The binder covers a mostly helical face of a protein adenylyltransferase from Hyphomicrobiales. An exposed tryptophan lies in this surface, with acidic side chains nearby and loops along the edge. The binder is a 114-residue nanobody, and both chains are numbered sequentially, without an antibody numbering scheme.

Target: MALHHHLFQDVYDWAGTARTIRIGKGSNWFCYPEHIDQQMKAAFAALEDHSFLADKRPAEFADLAAEILAWLNAIHPFRAGNCRTQLALLSMLTEQARLPFNDDQLARDRVIAAMIDSFGGDEDPLRKLILDLFSA

Starting nanobody: QVQLVETGGGLVQPGGSLRLSCTASGFTFSKASMTWYRQAPGKQRELVAVIFSGSGGTNYTDSVRGRFTISRDNTKNMVYLQMNSLKPEDTAVYYCNVISRNSWGQGTQVTVSS

Folding the sequences together gives this model.
């Protein structure tokens, strides 16, 4: 099904409108509000260039999905619900790729830790978390 | 703390080339996706290029696609921007960063003028 055609809009429908305030974590700021729209468009354009990962084998899927989710996490477009929105996106992408989705691997603390690590410049825990979704 | 130092800017004629370099420290470079941004006088800072850590894939803003090439050297903790066929509208201060981070170094000035 061609649900990807509207995936960018679906993210906003799930989470609401983009924030208008500056926010950060630790000593680093997330994307400033005046740049959120350009950055979100660029991130989804990159996803579209890879056919929304629909034809990717598990290892390549995990690499690209982690990279896109790390980008979206650094943008952090909403005041709340960013993690839930990213997990909903990941779920849709895995379904499209016909990959298994072992949600036992999505313990809240693990997801939060992986997102924190990605914001600090280490995308490997997020990549491994996504790979673990595919194990039976 | 993340530190990013941009070099390689300068004055160049239209049609010319420059190669920008970025030295990075304070994080695990090989596991981070990296970006180049630019800011022209009176304009907002805009994304120019991204290079992903795992896949090595790249993406570019439309105005530079086919003319600019982003690359990285994980052994030297460096990211590069090869800029060919430069145009006056490419005149800007160029910045590198970890993907979508909003703390910036001094950047490097690129001026394209006849």
């Amino acid at each position: 099904m061609a649900l990807h055609h509207h995936l960018f809009q679906d993210v906003y429908d799930w989470a609401g409108t983009a924030r208008t305030i500056r926010i950060g974590k630790g000593s680093n700021w997330f994307c400033y509000p005046e740049h959120i729209d350009q950055q979100m468009k660029a991130a989804f354009a990159a996803l579209e260039d890879h056919s929304f990962l629909a034809d990717k084998r598990p290892a390549e899927f995990a690499d690209l999905a982690a990279e896109i989710l790390a980008w979206l996490n650094a943008i952090h477009p909403f005041r709340a619900g960013n993690c839930r929105t990213q997990l909903a996106l990941l779920s849709m992408l895995t379904e499209q790729a016909r990959l298994p989705f072992n949600d036992d691997q999505l313990a809240r603390d693990r997801v939060i830790a992986a997102m924190i690590d990605s914001f600090g410049g280490d995308e490997d825990p997020l990549r491994k978390l996504i790979l673990d979704l595919f194990s039976a | 703390q993340v530190q990013l130092v941009e070099t390689g800017g300068g004055l160049v004629q239209p049609g010319g080339s420059l190669r920008l370099s970025c030295t990075a420290s304070g994080f695990t470079f090989s596991k981070a996706s990296m970006t180049w941004y630019r800011q022209a006088p009176g304009k907002q800072r805009e994304l120019v290029a991204v290079i992903f850590s795992g896949s090595g894939g790249t993406n570019y803003t439309d105005s530079v696609r086919g003319r600019f090439t982003i690359s990285r050297d994980n052994t030297k903790n460096m990211v590069y921007l090869q800029m060919n066929s430069l145009k006056p509208e490419d005149t800007a201060v160029y910045y590198c960063n970890v993907i979508s981070r909003n703390s910036w170094g001094q950047g490097t000035q690129v001026t394209v003028s006849s």

Every structure and outcome here is computed, with nothing measured at the bench. Mutations are always in the nanobody, and each design is built on and compared with the running best, initially the starting sequence.

## Design 1: Asn102→Ser

Asn102, in CDR3, rests against the target's Trp29 and Tyr32 and hydrogen-bonds to the latter. What does Asn102→Ser do?

Prediction: The design ranks lower and has no reliable pose. Serine may be too short to anchor this edge of the starting interface.

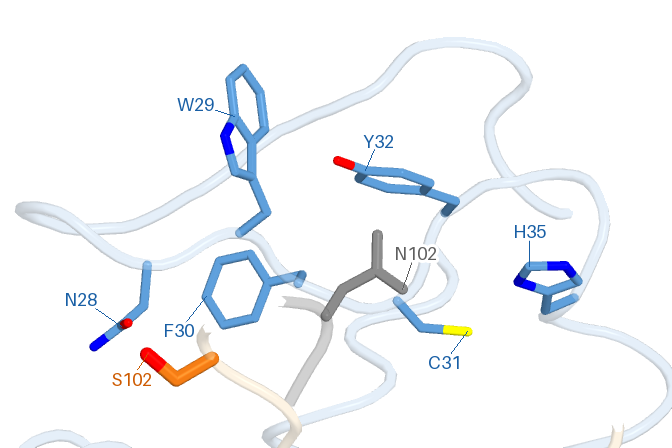
Asn102→Ser near target Trp29 and Tyr32, with the old side chain gray, the new one orange and target residues blue. Here and below, any dashes link polar atoms that lie close in one sampled model; the discussion ignores those that don't recur across predictions.

## Design 2: Lys31→Gln and Ile99→Ser

In CDR1, Lys31 lies along the target's Asp122, forms a salt bridge with Asp124 and bonds backbone to backbone with Glu123. Ile99, in CDR3, touches target Trp71. How do Lys31→Gln and Ile99→Ser fare?

Prediction: A weaker binder is expected, with its placement uncertain. Losing either the positive charge or the hydrophobic contact could be responsible.

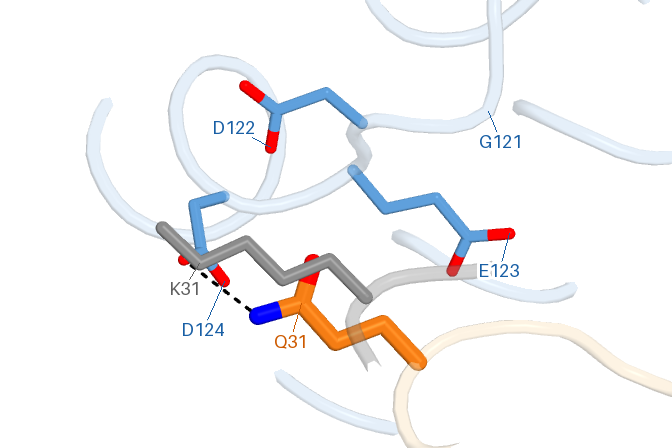
Lys31→Gln beside target Asp122, Glu123 and Asp124.

## Design 3: Gly57→Ser and Asn59→Val

In CDR2, Gly57 has no steady contact, while Asn59 touches the target's Ala46 and hydrogen-bonds to Asp49. What follows from Gly57→Ser with Asn59→Val?

Prediction: The pair ranks far higher and becomes the running best. Ser57 grazes target His50 and Leu64, and Val59 keeps only the Ala46 contact. The binder's Ser100 gains hydrogen bonds involving target Asn28 and Phe119. Valine may suit this nonpolar spot, though neither mutation is tested alone.

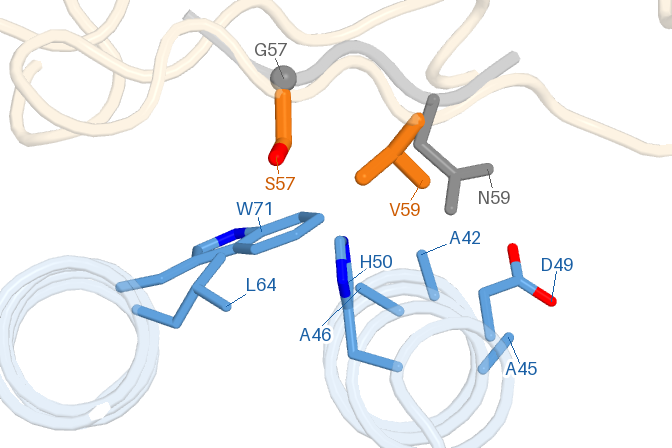
Gly57→Ser and Asn59→Val near target Ala46, Asp49, His50 and Leu64.

## Design 4: Ser57→Ile, Val59→Asn and Asn102→Ser

Ser57 skims the target's His50 and Leu64, Val59 meets Ala46, and Asn102 meets Trp29. What happens with Ser57→Ile, Val59→Asn and Asn102→Ser together?

Prediction: Binding is predicted to be far worse, and no dependable pose emerges. The design undoes the previous gain's mutations and repeats the change from Design 1, so the cause cannot be singled out.

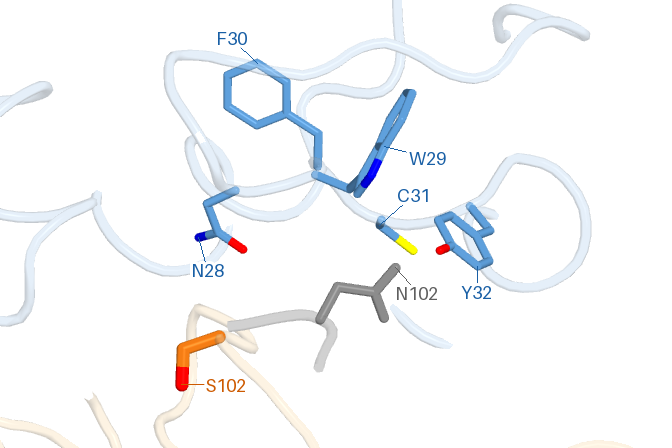
Asn102→Ser overlaid on the earlier pose, near target Asn28, Trp29 and Tyr32.

## Design 5: Gly54→Glu and Ser100→Asn

The backbone of Gly54, in CDR2, hydrogen-bonds to the target's Glu67. Ser100, in CDR3, nestles against Phe119 and bonds to its backbone and to Asn28. Where do Gly54→Glu and Ser100→Asn lead?

Prediction: This design ranks far lower, without a settled pose. Glutamate may be repelled by the target's nearby acids, or asparagine may crowd Phe119.

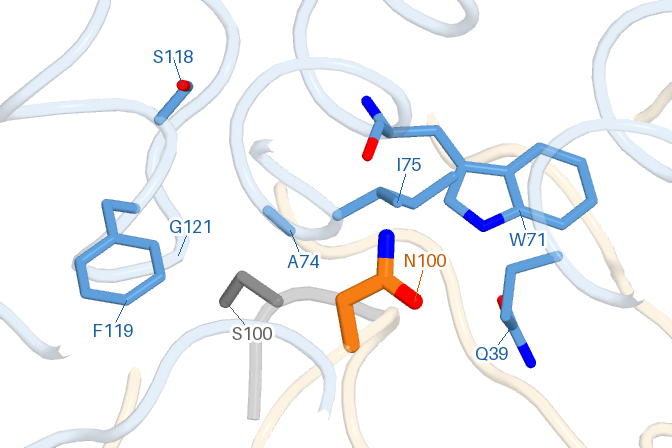
Ser100→Asn overlaid on the earlier pose, near target Trp71, Ala74 and Phe119.

## Design 6: Arg101→Met

Arg101, in CDR3, only brushes the target's Asn28. What is the effect of Arg101→Met?

Prediction: The design is expected to be a stronger binder and is carried forward. Met101 settles against target Gly120. A flexible, uncharged side chain probably fits this loop better than a charge with no partner.

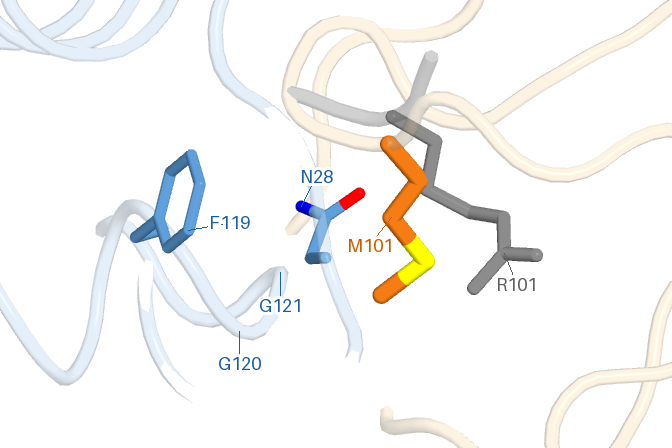
Arg101→Met near target Asn28, Phe119 and Gly120.

## Design 7: Lys31→Gly and Ser57→Arg

Lys31 still holds the target's loop from Asp122 to Asp124, and Ser57 now hydrogen-bonds to His50. How does Lys31→Gly with Ser57→Arg compare?

Prediction: It ranks far lower, and the nanobody cannot be placed with confidence. Glycine forfeits the salt bridge and arginine may be too bulky beside His50. Either could explain the drop.

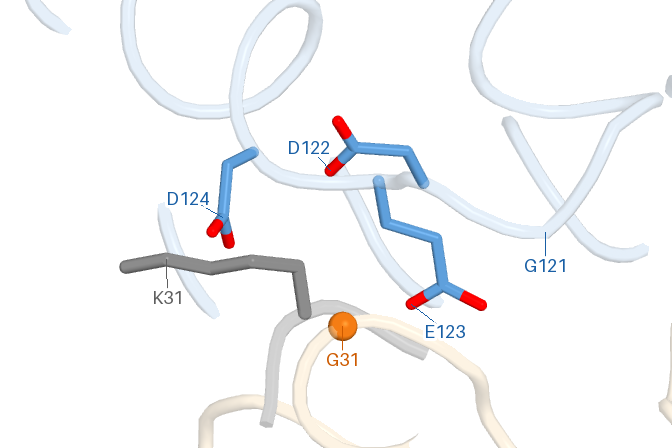
Lys31→Gly beside target Asp122, Glu123 and Asp124.

## Design 8: Ser100→Ile

Ser100 touches the target's Phe119 and hydrogen-bonds to Asn28 and to the backbones of Ser118 and Phe119. What does Ser100→Ile change?

Prediction: The nanobody is predicted to bind far worse. Ile100 contacts target Ala74 and Phe119, but the hydrogen bonds disappear, and binder residues Leu47, Phe52 and Ser55 lose contacts with Trp71, Ile68 and Leu64, respectively. The branched side chain seems to shift the whole interface.

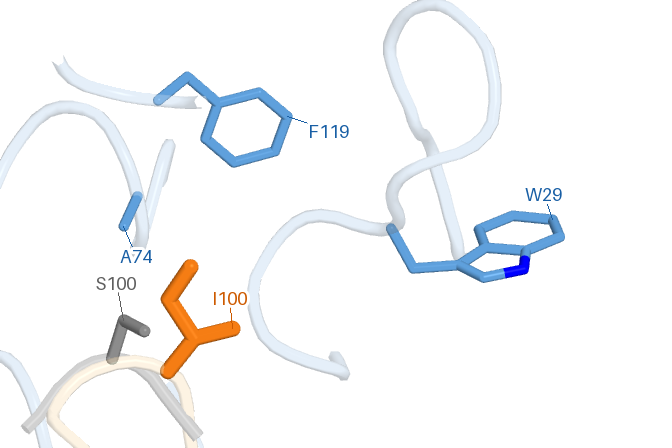
Ser100→Ile near target Trp29, Ala74 and Phe119.

## Design 9: Gly54→Arg, Gly56→His and Ile99→Phe

Gly54 bonds through its backbone to the target's Glu67, Gly56 hardly reaches that residue, and Ile99 leans on Trp71. What comes of Gly54→Arg, Gly56→His and Ile99→Phe?

Prediction: The trio ranks higher and takes over as the running best. Arg54 keeps the backbone bond and adds a salt bridge to target Asp63, despite lying close to the positive Arg127. His56 stays peripheral, and Phe99 covers Ala70 as well as Trp71.

CDR3 also rearranges: Met101 moves from target Gly120 to Cys31, Asn102 bonds to Asn28, and Ser100 loses its bonds to Asn28 and Phe119. The salt bridge is a plausible contributor, but it is not isolated.

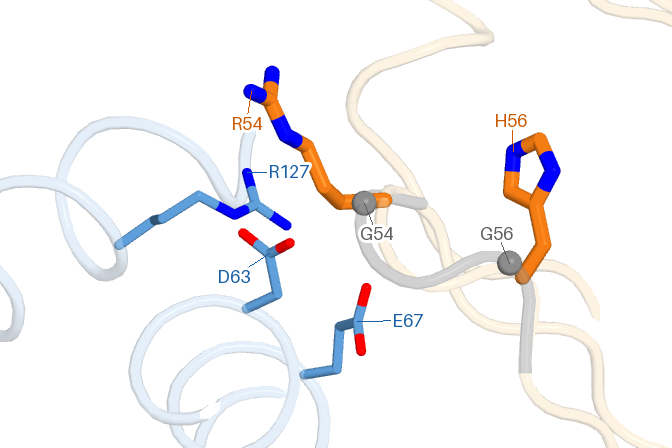
Gly54→Arg and Gly56→His near target Asp63, Glu67 and Arg127.

## Design 10: Phe52→Tyr

Phe52, in CDR2, sits among the target's Leu64, Glu67, Ile68 and Trp71. How does the site respond to Phe52→Tyr?

Prediction: A far weaker binder is expected. Tyr52 loses Ile68, and the framework's Leu47 loses a backbone hydrogen bond to target Gln38. This largely nonpolar pocket probably accommodates the added hydroxyl poorly.

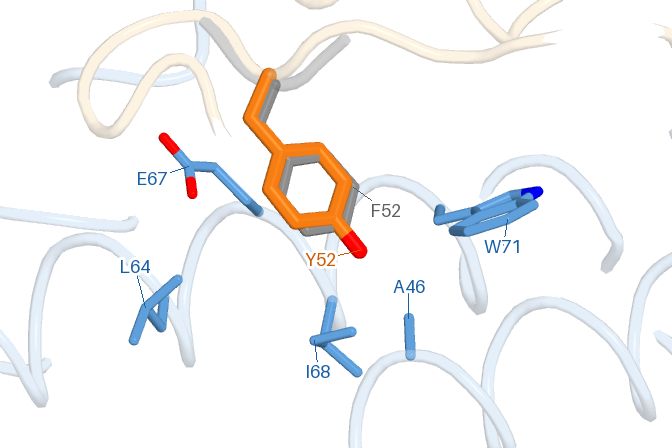
Phe52→Tyr among target Leu64, Glu67, Ile68 and Trp71.

## Design 11: Phe99→Ile and Asn102→Ser

Phe99 covers the target's Ala70 and Trp71, while Asn102 hydrogen-bonds to Asn28 and the Trp29 backbone. What do Phe99→Ile and Asn102→Ser do here?

Prediction: The ranking is about the same, and the running best stands. Ile99 retains Trp71, Ser102 just reaches Asn28, and the binder's Ser100 regains its bond to Phe119. Serine at 102 was costly in Design 1, so its effect apparently depends on the rest of the interface.

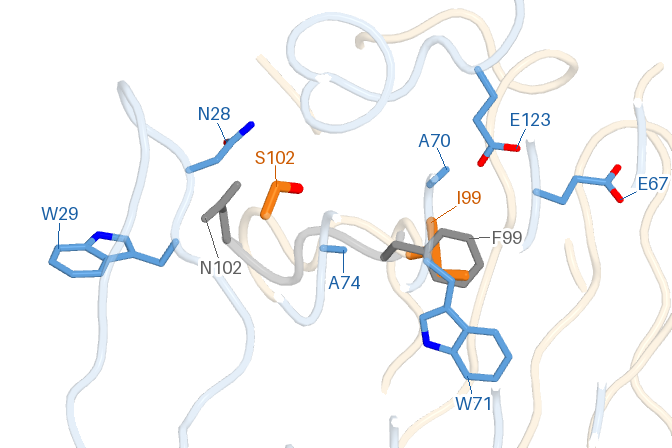
Phe99→Ile and Asn102→Ser near target Asn28, Trp29, Ala70 and Trp71.

## Design 12: Ser33→His

Ser33, in CDR1, hydrogen-bonds to the target's Glu123 through both backbone and side chain. What results from Ser33→His?

Prediction: The design ranks far lower. His33 keeps a bond to Glu123 and touches Glu67, but the binder's Lys31 loses its hold on the acidic loop. New salt bridges, from binder Arg54 to Asp124 and Arg65 to Asp49, do not compensate. The ring likely pushes CDR1 away.

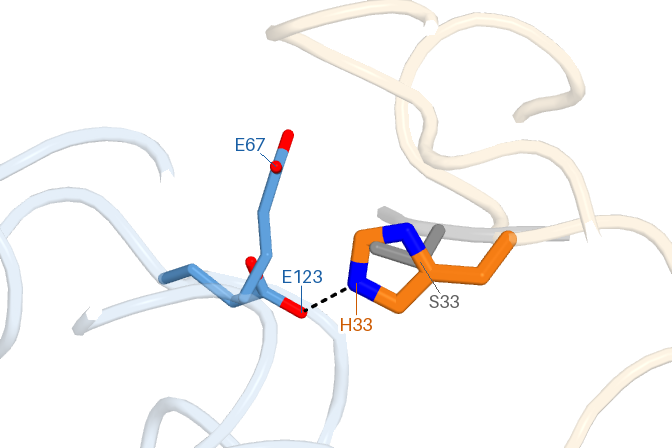
Ser33→His beside target Glu67 and Glu123.

## Design 13: Arg54→Pro and Phe99→Ala

Arg54 pairs with the target's Asp63 and bonds to Glu67, while Phe99 lies over Ala70 and Trp71. How do Arg54→Pro and Phe99→Ala perform?

Prediction: Far worse binding is predicted, with no trustworthy pose. Proline has neither a charge nor a backbone NH to offer, and alanine leaves little to cover Trp71. Both could contribute.

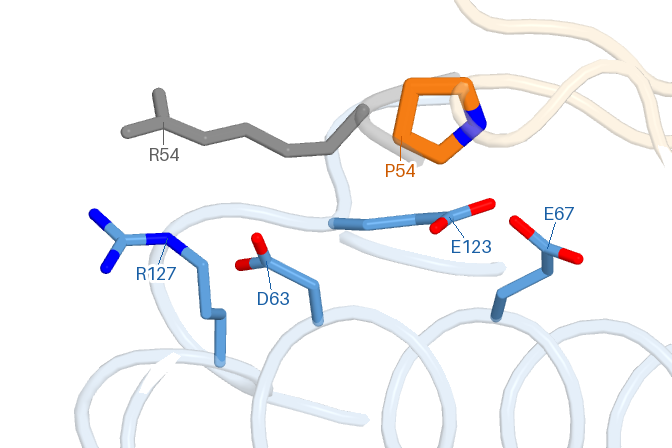
Arg54→Pro near target Asp63, Glu67 and Arg127.

## Design 14: Phe52→Leu

Phe52 fills the space between the target's Leu64, Glu67, Ile68 and Trp71. What happens with Phe52→Leu?

Prediction: It ranks far lower. Leu52 no longer reaches Leu64 or Ile68, and the binder's Leu47 parts from Trp71. Taken with the tyrosine result, this suggests that the pocket needs phenylalanine's shape as well as its hydrophobicity.

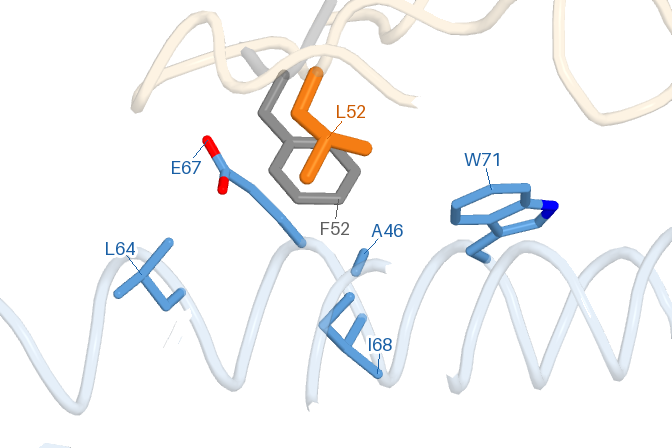
Phe52→Leu among target Leu64, Glu67, Ile68 and Trp71.

## Design 15: Val59→Trp

Val59 now rests against the target's Trp71. What difference does Val59→Trp make?

Prediction: Expected binding is essentially unchanged, and the mutation is not kept. Trp59 adds contacts with target Ala42 and Ala46, while the binder's Leu47, Ser53 and Asn102 lose hydrogen bonds. The gains and losses may cancel.

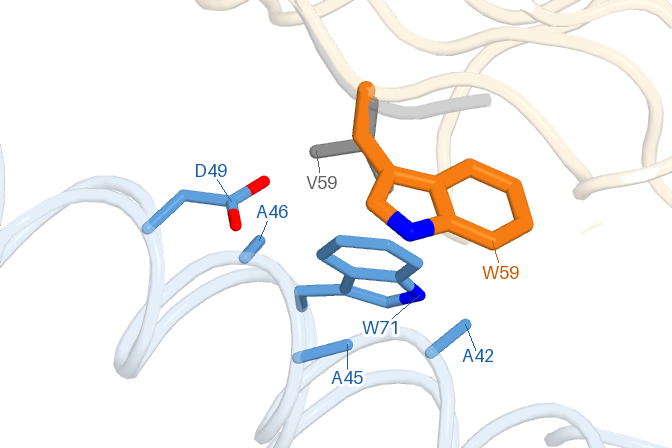
Val59→Trp near target Ala42, Ala46 and Trp71.

## Design 16: Asn102→Tyr

Asn102 bonds to the target's Asn28 and the backbone of Trp29. How does Asn102→Tyr fare?

Prediction: The design ranks about level with the running best, which stays. Tyr102 lies against Asn28 and bonds to the backbone of target Gly120 instead. This edge seems to accept several polar side chains by now.

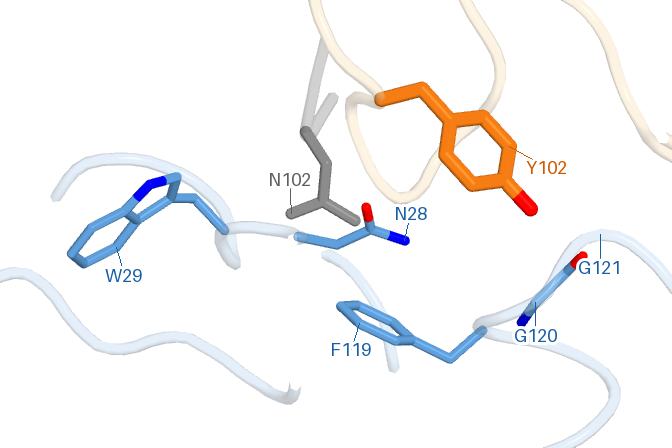
Asn102→Tyr near target Asn28, Trp29 and Gly120.

## What the target wants

The overall best is Design 9, which ranks far higher than the start and has a confidently modelled interface. It carries Gly54→Arg, Gly56→His, Gly57→Ser, Asn59→Val, Ile99→Phe and Arg101→Met.

Final nanobody: QVQLVETGGGLVQPGGSLRLSCTASGFTFSKASMTWYRQAPGKQRELVAVIFSRSHSTVYTDSVRGRFTISRDNTKNMVYLQMNSLKPEDTAVYYCNVFSMNSWGQGTQVTVSS

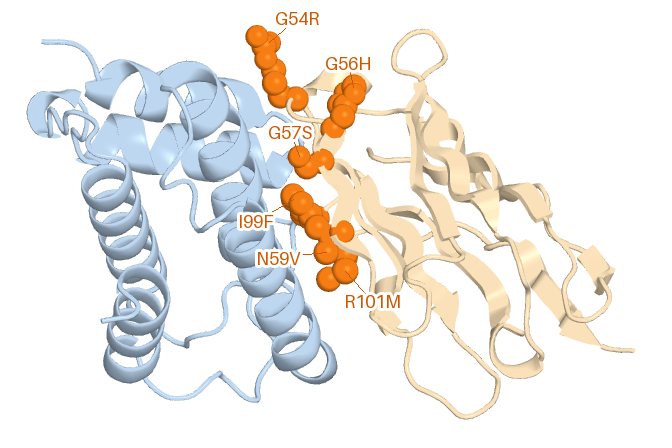
The final complex, with the target pale blue, the binder pale orange and side chains that differ from the start as orange spheres.

The predictions favor a hydrophobic cover over the target's Trp71, formed by the binder's Leu47, Val50 and Phe52 together with positions 59 and 99. Position 52 is strict, preferring phenylalanine to both tyrosine and leucine. Position 59 accepts valine or tryptophan, and 99 accepts phenylalanine or isoleucine.

Around this core, they favor hydrogen-bond donors and positive charge facing the target's acids: Ser33 and Ser53 at Glu123, Ser55 and the backbone of 54 at Glu67, Lys31 along the acidic loop, and Arg54 at Asp63. The evidence for Lys31, Arg54 and a small Ser57 comes only from combined mutations. In CDR3, methionine is preferred to arginine at 101, and 102 is permissive once the other gains are in place.

The changes to avoid are extra bulk at Ser33 or Ser100 and replacement of Phe52. More tentatively, the predictions also disfavor glutamate or proline at 54 and very small side chains at 99.